Designing a minibinder against an arginine-rich loop of an S4 RNA-binding protein

An arginine flanked by two more arginines is the most distinctive residue at this site, on a loop beside a short helix. The target is a ribosome-associated S4 RNA-binding protein from the Terrabacteria group, possibly a single domain of it, and the binder is an 87-residue helical miniprotein.

Target sequence: MPERTVAISTDTIKLDAFLKWAGAAQTGGEAKQRIQRGEVQVNGVPERRRGRLLRPGDRVHLSGQPPLLVARGSV

Starting binder: SFEEYLASMSPERRAVYEASFIVSDRLYDAIEEGKAEVLSPEERRELEETLERYDRYMDYFLGRPIKDIAEVIADMARILVIILARQ

Co-folded model of the target and the binder:
Amino acid sequence: MPERTVAISTDTIKLDAFLKWAGAAQTGGEAKQRIQRGEVQVNGVPERRRGRLLRPGDRVHLSGQPPLLVARGSV
Amino acid sequence: SFEEYLASMSPERRAVYEASFIVSDRLYDAIEEGKAEVLSPEERRELEETLERYDRYMDYFLGRPIKDIAEVIADMARILVIILARQ
């Protein structure tokens, strides 16, 4: 599946907020649960910490979905 | 896979991994609920630095001495206790 670029409007974003922002999870509760179950990798490493901070250049992969590249938004 | 990641750990390392998750998750919940507002600016800086150290240690967890992980867990737990005591 091709990587999808997702722009954030801040310098950092929490992993659970990012999954909701990207549309990969419908709610913060869903994001938290899927992260804590081990369904998410950040930069190729499993990540259970829903509060892990992401920066532009980080790659996030939720099982069964396209990989996501975190990017800094225009402006 | 996450299952393979866990299976690569000794039982002792896995227990430390799980403890770090439990403590950090409670701390994240407290922050999200606004409870960390009771911290002074310096205590808030300590919280942020501790979480940053936790992130760095967990990025290379399998190669990190268990002692180092235990120390960051203790620091997170101390801050969590301060937050909860001041509610």
């Amino acid at each position: 599946m091709p990587e999808r670029t997702v722009a954030i409007s801040t310098d950092t974003i929490k992993l659970d907020a990012f999954l909701k922002w990207a549309g990969a999870a419908q709610t913060g509760g869903e994001a938290k649960q899927r992260i804590q179950r081990g369904e998410v990798q950040v930069n190729g490493v499993p990540e259970r910490r829903r509060g892990r901070l992401l920066r532009p250049g980080d790659r996030v992969h939720l099982s069964g979905q396209p990989p996501l590249l975190v990017a800094r938004g225009s402006v | 896979s996450f299952e393979e990641y866990l299976a690569s750990m000794s039982p002792e390392r896995r227990a430390v991994y799980e403890a770090s998750f439990i403590v950090s998750d409670r701390l994240y919940d407290a922050i999200e609920e606004g409870k960390a507002e009771v911290l002074s600016p310096e205590e808030r800086r300590e919280l942020e630095e501790t979480l940053e150290r936790y992130d760095r240690y967990m990025d290379y967890f399998l190669g990190r001495p268990i002692k180092d992980i235990a120390e960051v867990i203790a620091d997170m737990a101390r801050i969590l206790v301060i937050i909860l005591a001041r509610q």

All structures and binding changes here are computed from modelled interfaces, and none is measured. Every mutation is in the binder, and each mutant is compared with the parent sequence, meaning the best design so far. The starting binder has no reliably predicted position on the target.

The first mutant, E32D, shortens an acidic side chain on helix 2, with no known contacts to go by. It likely makes the binder neither tighter nor looser than the parent sequence. The placement stays uncertain, and Glu32 stays.

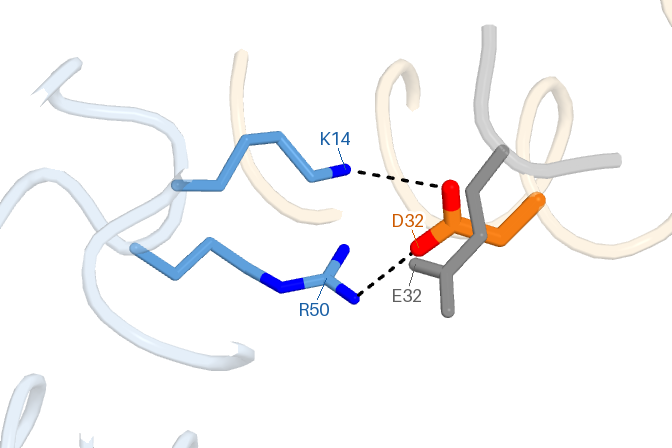
E32D near target Lys14 and Arg50, with the old side chain gray, the new one orange and target residues blue. Throughout, dashed lines are the polar contacts of just the one model drawn; only those that persist from model to model count as bonds in the text.

Y28R and D55K together add positive charge to helices 2 and 3, again where the old contacts are unknown. In the computational screen, the pair is predicted to weaken binding. No dependable pose emerges. Repulsion from the basic site is plausible, though neither mutation can be blamed individually.

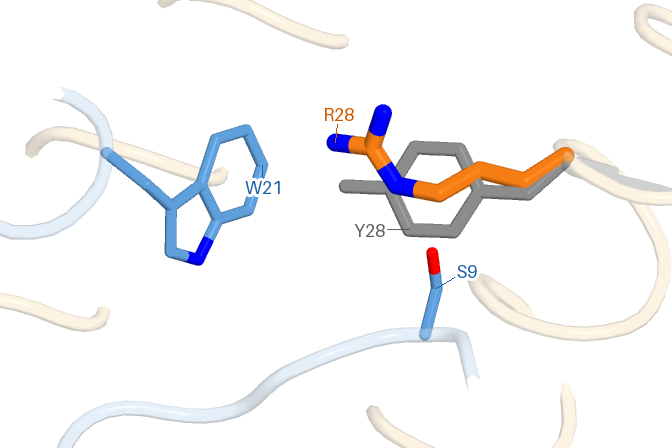
Y28R with target Ser9 and Trp21, the old binder overlaid on the new pose.

L51F swaps a helix 3 leucine, also without established contacts, for an aromatic ring. It would seem from the model that this leaves affinity higher. Phe51 makes no consistent contact with the target, so contacts do not explain the gain. This mutant becomes the parent sequence, and it has a pose clear enough to read.

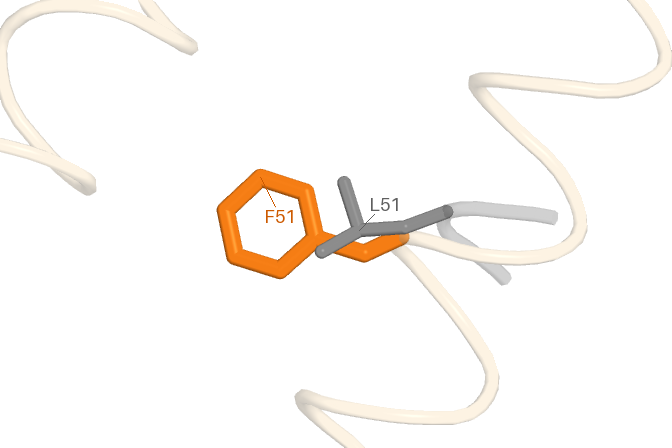
L51F, with no target residue close enough to draw.

D59F replaces a helix 3 aspartate that forms a salt bridge with target Arg49 but sits near the like charge of target Glu47. Its predicted standing is far below the parent sequence. The binder loses its defined pose, perhaps because a bulky ring does not fit here.

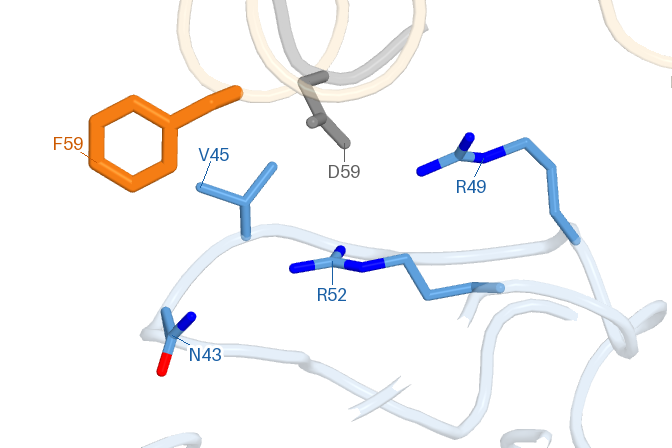
D59F with target Asn43, Val45, Arg49 and Arg52.

D25E and Y54D come together. Binder Asp25, on helix 2, pairs with target Lys32 and Arg50 and hydrogen bonds to Gln36 and the Arg50 backbone, while binder Tyr54, on helix 3, lies against target Arg49. This mutant is predicted to stick far worse than the parent sequence, and cannot be placed reliably. The longer acid may overshoot its partners, or the lost ring may matter.

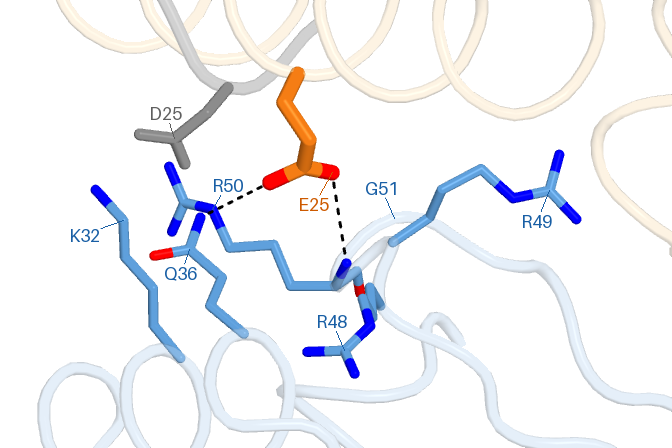
D25E with target Lys32, Gln36 and Arg48 through Gly51.

Y17R with D25T alters that same aspartate and a helix 2 tyrosine resting on target Arg48. The result is modelled as a much looser binder, with no settled pose. Putting arginine beside arginine and disturbing the Asp25 network are both reasonable suspects.

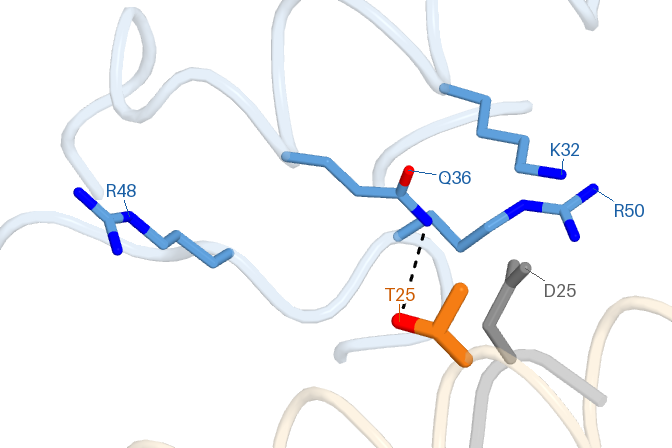
D25T with target Lys32, Gln36, Arg48 and Arg50.

Y28F removes just the hydroxyl from a helix 2 tyrosine lying against target Arg50 and Gly51. The model suggests this makes the binder looser than the parent sequence. The pose becomes uncertain, which hints that this position benefits from a polar tip.

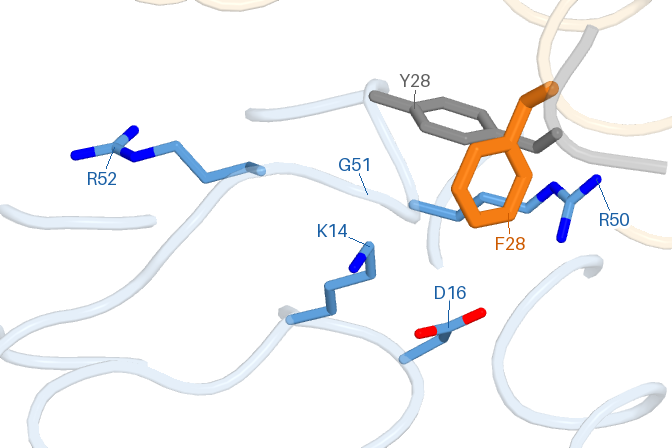
Y28F with target Lys14, Asp16, Arg50, Gly51 and Arg52.

Y17E puts an acid in place of the ring on target Arg48. The screen predicts weaker binding, although Glu17 does form a salt bridge with that arginine. Binder Phe21 shifts from target Arg49 to Gln36 and binder Asp59 gains target Arg52, but binder Asp25 loses its backbone hydrogen bond and Tyr28 its packing, both at target Arg50. The new ion pair apparently cannot make up for the ring and these shifts.

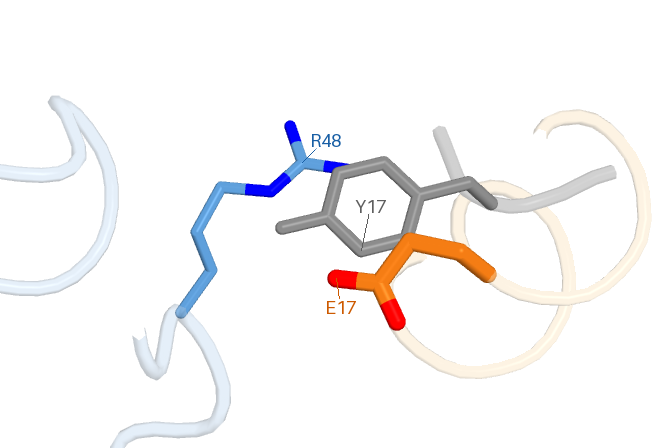
Y17E with target Arg48.

Y17F and E32K combine removal of that ring's hydroxyl with a charge reversal at binder Glu32, which pairs with target Arg50 near target Asp16. Computed affinity comes out lower, and the placement is unreliable. A lysine facing Arg50 is an obvious suspect, but Y17F is not tested alone.

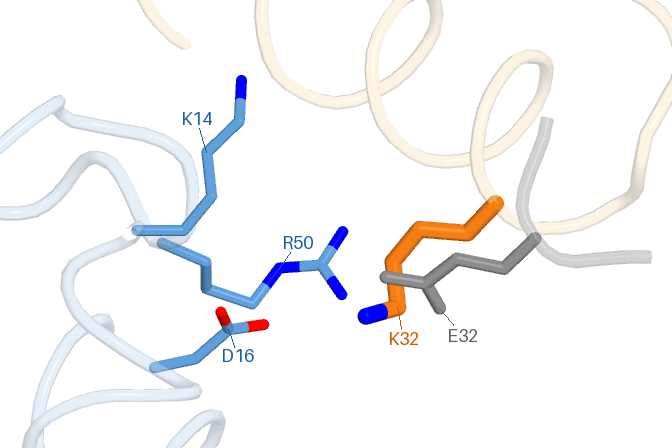
E32K with target Lys14, Asp16 and Arg50.

F21V shrinks a helix 2 side chain that rests against target Arg48 and Arg49. The mutant is predicted to underperform the parent sequence. No clear pose remains, and valine is probably too short to cover the long arginine side chains.

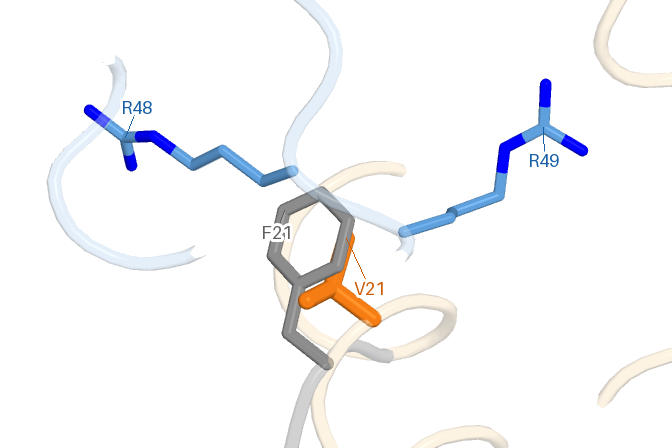
F21V with target Arg48 and Arg49.

D29E lengthens a helix 2 acid that bridges target Lys32 and Arg50. This binder is expected to stick worse than the parent sequence, and its position becomes doubtful. Since the charge is unchanged, reach or geometry probably matters.

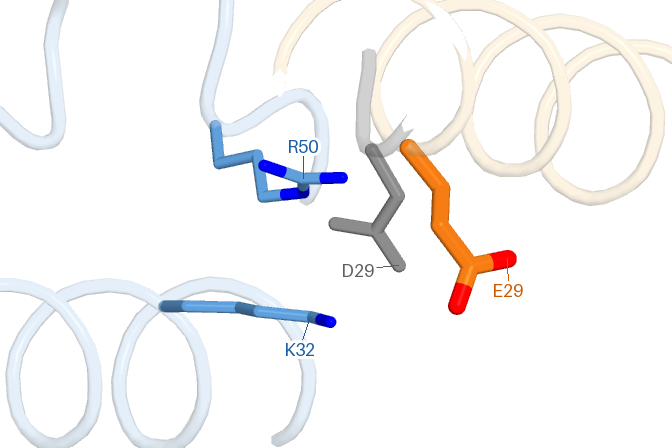
D29E with target Lys32 and Arg50.

Y17W enlarges the ring lying on target Arg48. The resulting binder is modelled as about as tight as the parent sequence. Trp17 rests on the same arginine, suggesting that either broad aromatic face serves. With nothing gained, Tyr17 stays.

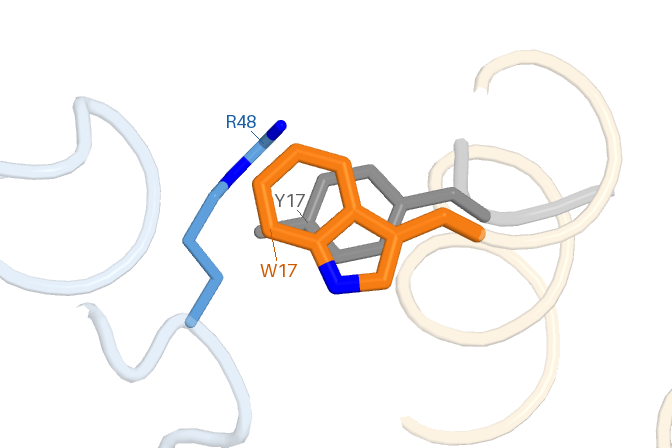
Y17W with target Arg48.

D25L makes the aspartate contacting target Lys32, Gln36 and Arg50 hydrophobic. In the model, this makes the binder far looser, with no trustworthy pose. Leucine has a similar branched shape but no side-chain hydrogen bonding, so polarity seems important here.

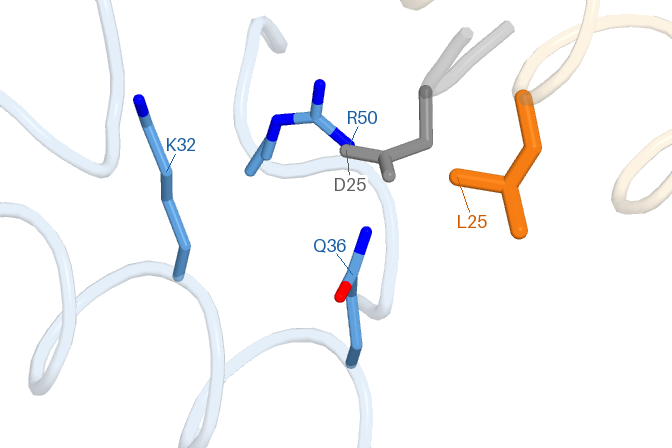
D25L with target Lys32, Gln36 and Arg50.

Y28T puts a short polar residue where tyrosine covers target Arg50 and Gly51. It is predicted to weaken binding. Thr28 only grazes Arg50. Binder Asp59 picks up a salt bridge to target Arg52, while binder Asp25 and Asp55 lose hydrogen bonds to the target backbone at Arg50 and Arg49, respectively. Polarity without reach appears insufficient.

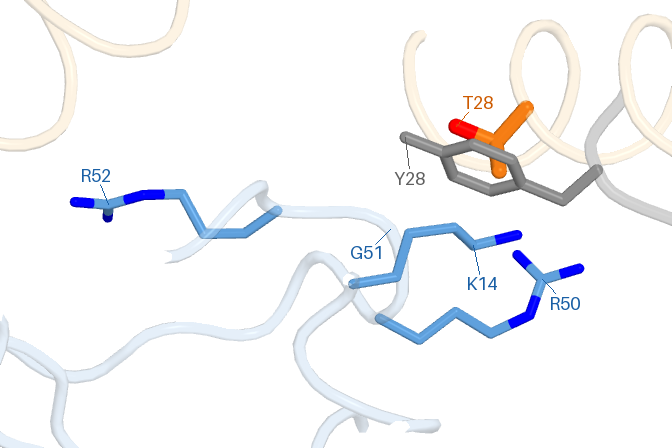
Y28T with target Lys14, Arg50, Gly51 and Arg52.

E32D now returns alongside D59A. Each old acid has a salt bridge and an acidic neighbor on the target: Arg50 and Asp16 for binder Glu32, and Arg49 and Glu47 for binder Asp59. The pair appears to leave predicted affinity higher, and becomes the parent sequence.

Binder Asp32 bridges target Lys14 and Arg50, and binder Ala59 just brushes target Val45. Binder Phe21 moves from target Arg49 to Gln36, binder Tyr28 moves from target Arg50 to Arg49, and binder Asp25 loses its backbone hydrogen bond. Relief of both repulsions may explain the gain. E32D was neutral alone, but in a different parent, so the credit cannot be divided.

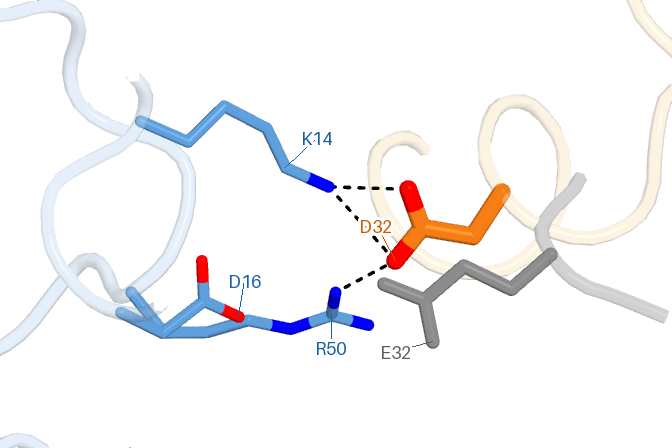
E32D with target Lys14, Asp16 and Arg50.

Y28E substitutes an acid for the tyrosine, which now rests on target Arg49 and Gly51. It is predicted to outperform the parent sequence by a large margin, and is carried forward. Glu28 lies along target Arg49 and Arg50, forms salt bridges with both, and hydrogen bonds to the Gly51 backbone. Elsewhere, binder Phe51 now meets target Arg49, and binder Asp55 settles against target Arg52, though close to Glu47. Binder Asp32 loses target Lys14, and binder Met58 leaves target Arg49. Glutamate seems to supply the reach and polar tip that threonine and phenylalanine each only partly offer, plus a complementary charge.

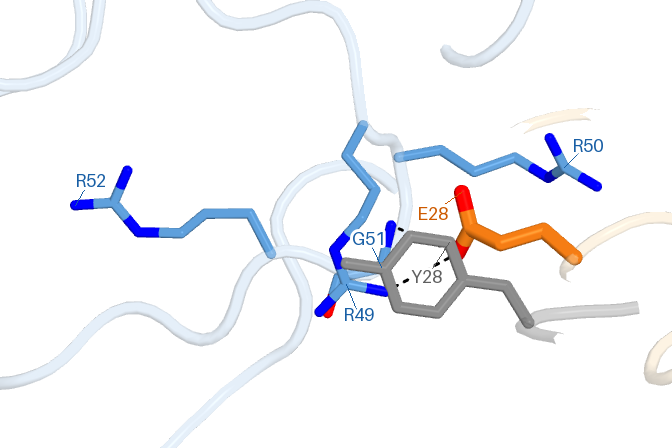
Y28E with target Arg49, Arg50, Gly51 and Arg52.

Y5M replaces a helix 1 ring that sits against target Pro46. This mutant is expected to stick worse than the parent sequence. Met5 still touches the proline, so the contacts alone do not explain the drop, though a flat ring may stack on proline better than a flexible chain.

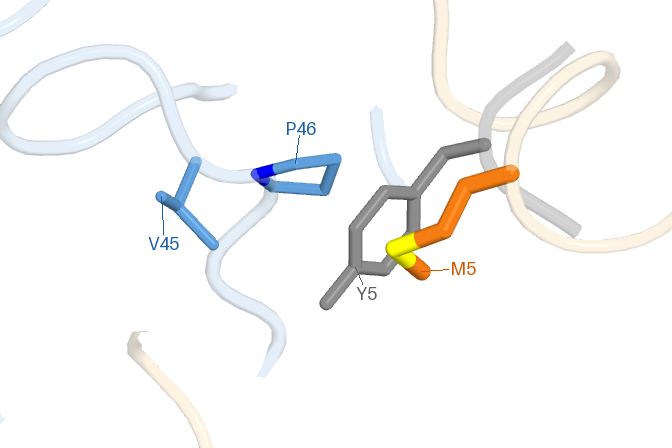
Y5M with target Val45 and Pro46.

D55E extends the helix 3 aspartate that pairs with target Arg49 and rests against Arg52, near Glu47. The result is computed to be a far looser binder, without a dependable pose. The extra methylene may push the carboxylate out of register in this crowded spot.

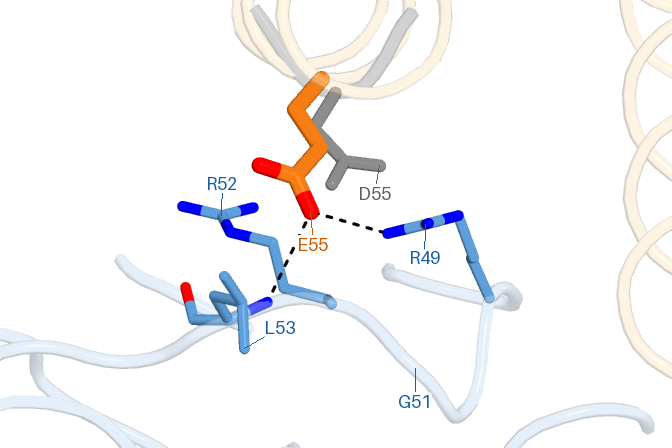
D55E with target Arg49, Gly51, Arg52 and Leu53.

D25N neutralizes the aspartate that now hydrogen bonds to target Gln36 and forms a salt bridge with Arg50. It likely leaves predicted binding neither tighter nor looser. Asn25 hydrogen bonds to both partners, so in this parent a compact polar group seems to matter more than charge. Asp25 is retained.

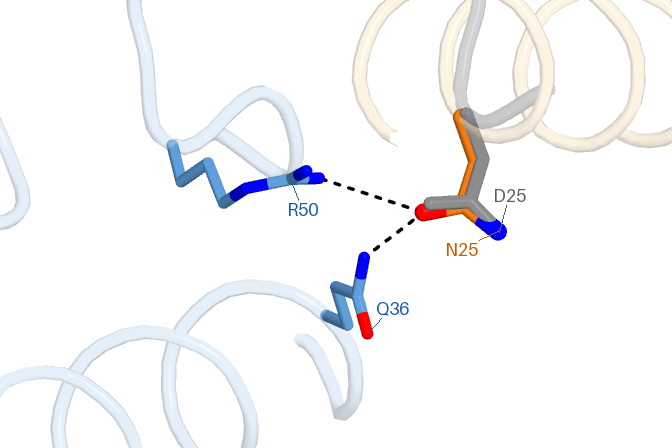
D25N with target Gln36 and Arg50.

The best design overall is therefore the mutant carrying L51F, E32D, D59A and Y28E. It is predicted to bind far better than the starting sequence, with a confidently modelled interface.

Final binder: SFEEYLASMSPERRAVYEASFIVSDRLEDAIDEGKAEVLSPEERRELEETFERYDRYMAYFLGRPIKDIAEVIADMARILVIILARQ

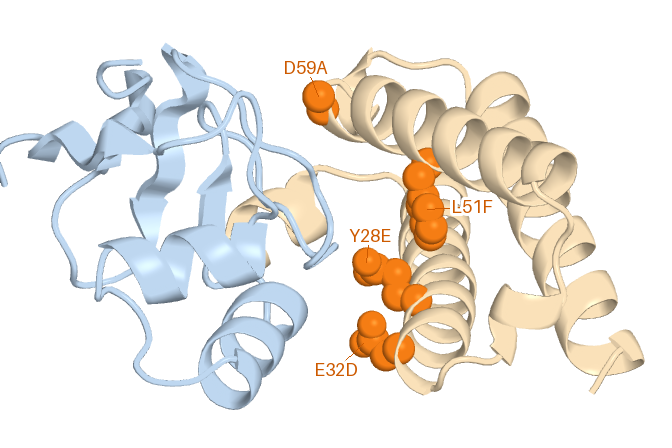
The final complex, with the target pale blue, the binder pale orange and side chains that differ from the start as orange spheres.

For this target, the predictions favor acids of well-matched length around its Arg49 and Arg50. On the binder, that means glutamate at 28 to reach both arginines, aspartate at 29 for target Lys32 and Arg50, and aspartate at 55 for target Arg49. Position 25 suits aspartate or asparagine, facing target Gln36 and Arg50. Aspartate at 32 and alanine at 59 are favored as a pair, near the target's own acids.

The predictions also favor aromatic rings around that polar center: binder Tyr5 on target Pro46, tyrosine or tryptophan at 17 on target Arg48, and binder Phe21 against target Gln36 and Arg48. Binder Phe51 and Tyr54 lie on target Arg49 in the final model. Binder Phe2 covers target Arg37, Gly38, Pro46 and Arg48, and binder Glu18 pairs with target Arg48, though neither is varied.

The models argue against lengthening the aspartates at 29 and 55, leucine at 25, a bulky ring at 59, and giving up the rings at 5, 17 or 21. Added positive charge also looks unpromising, although it appears only in double mutants.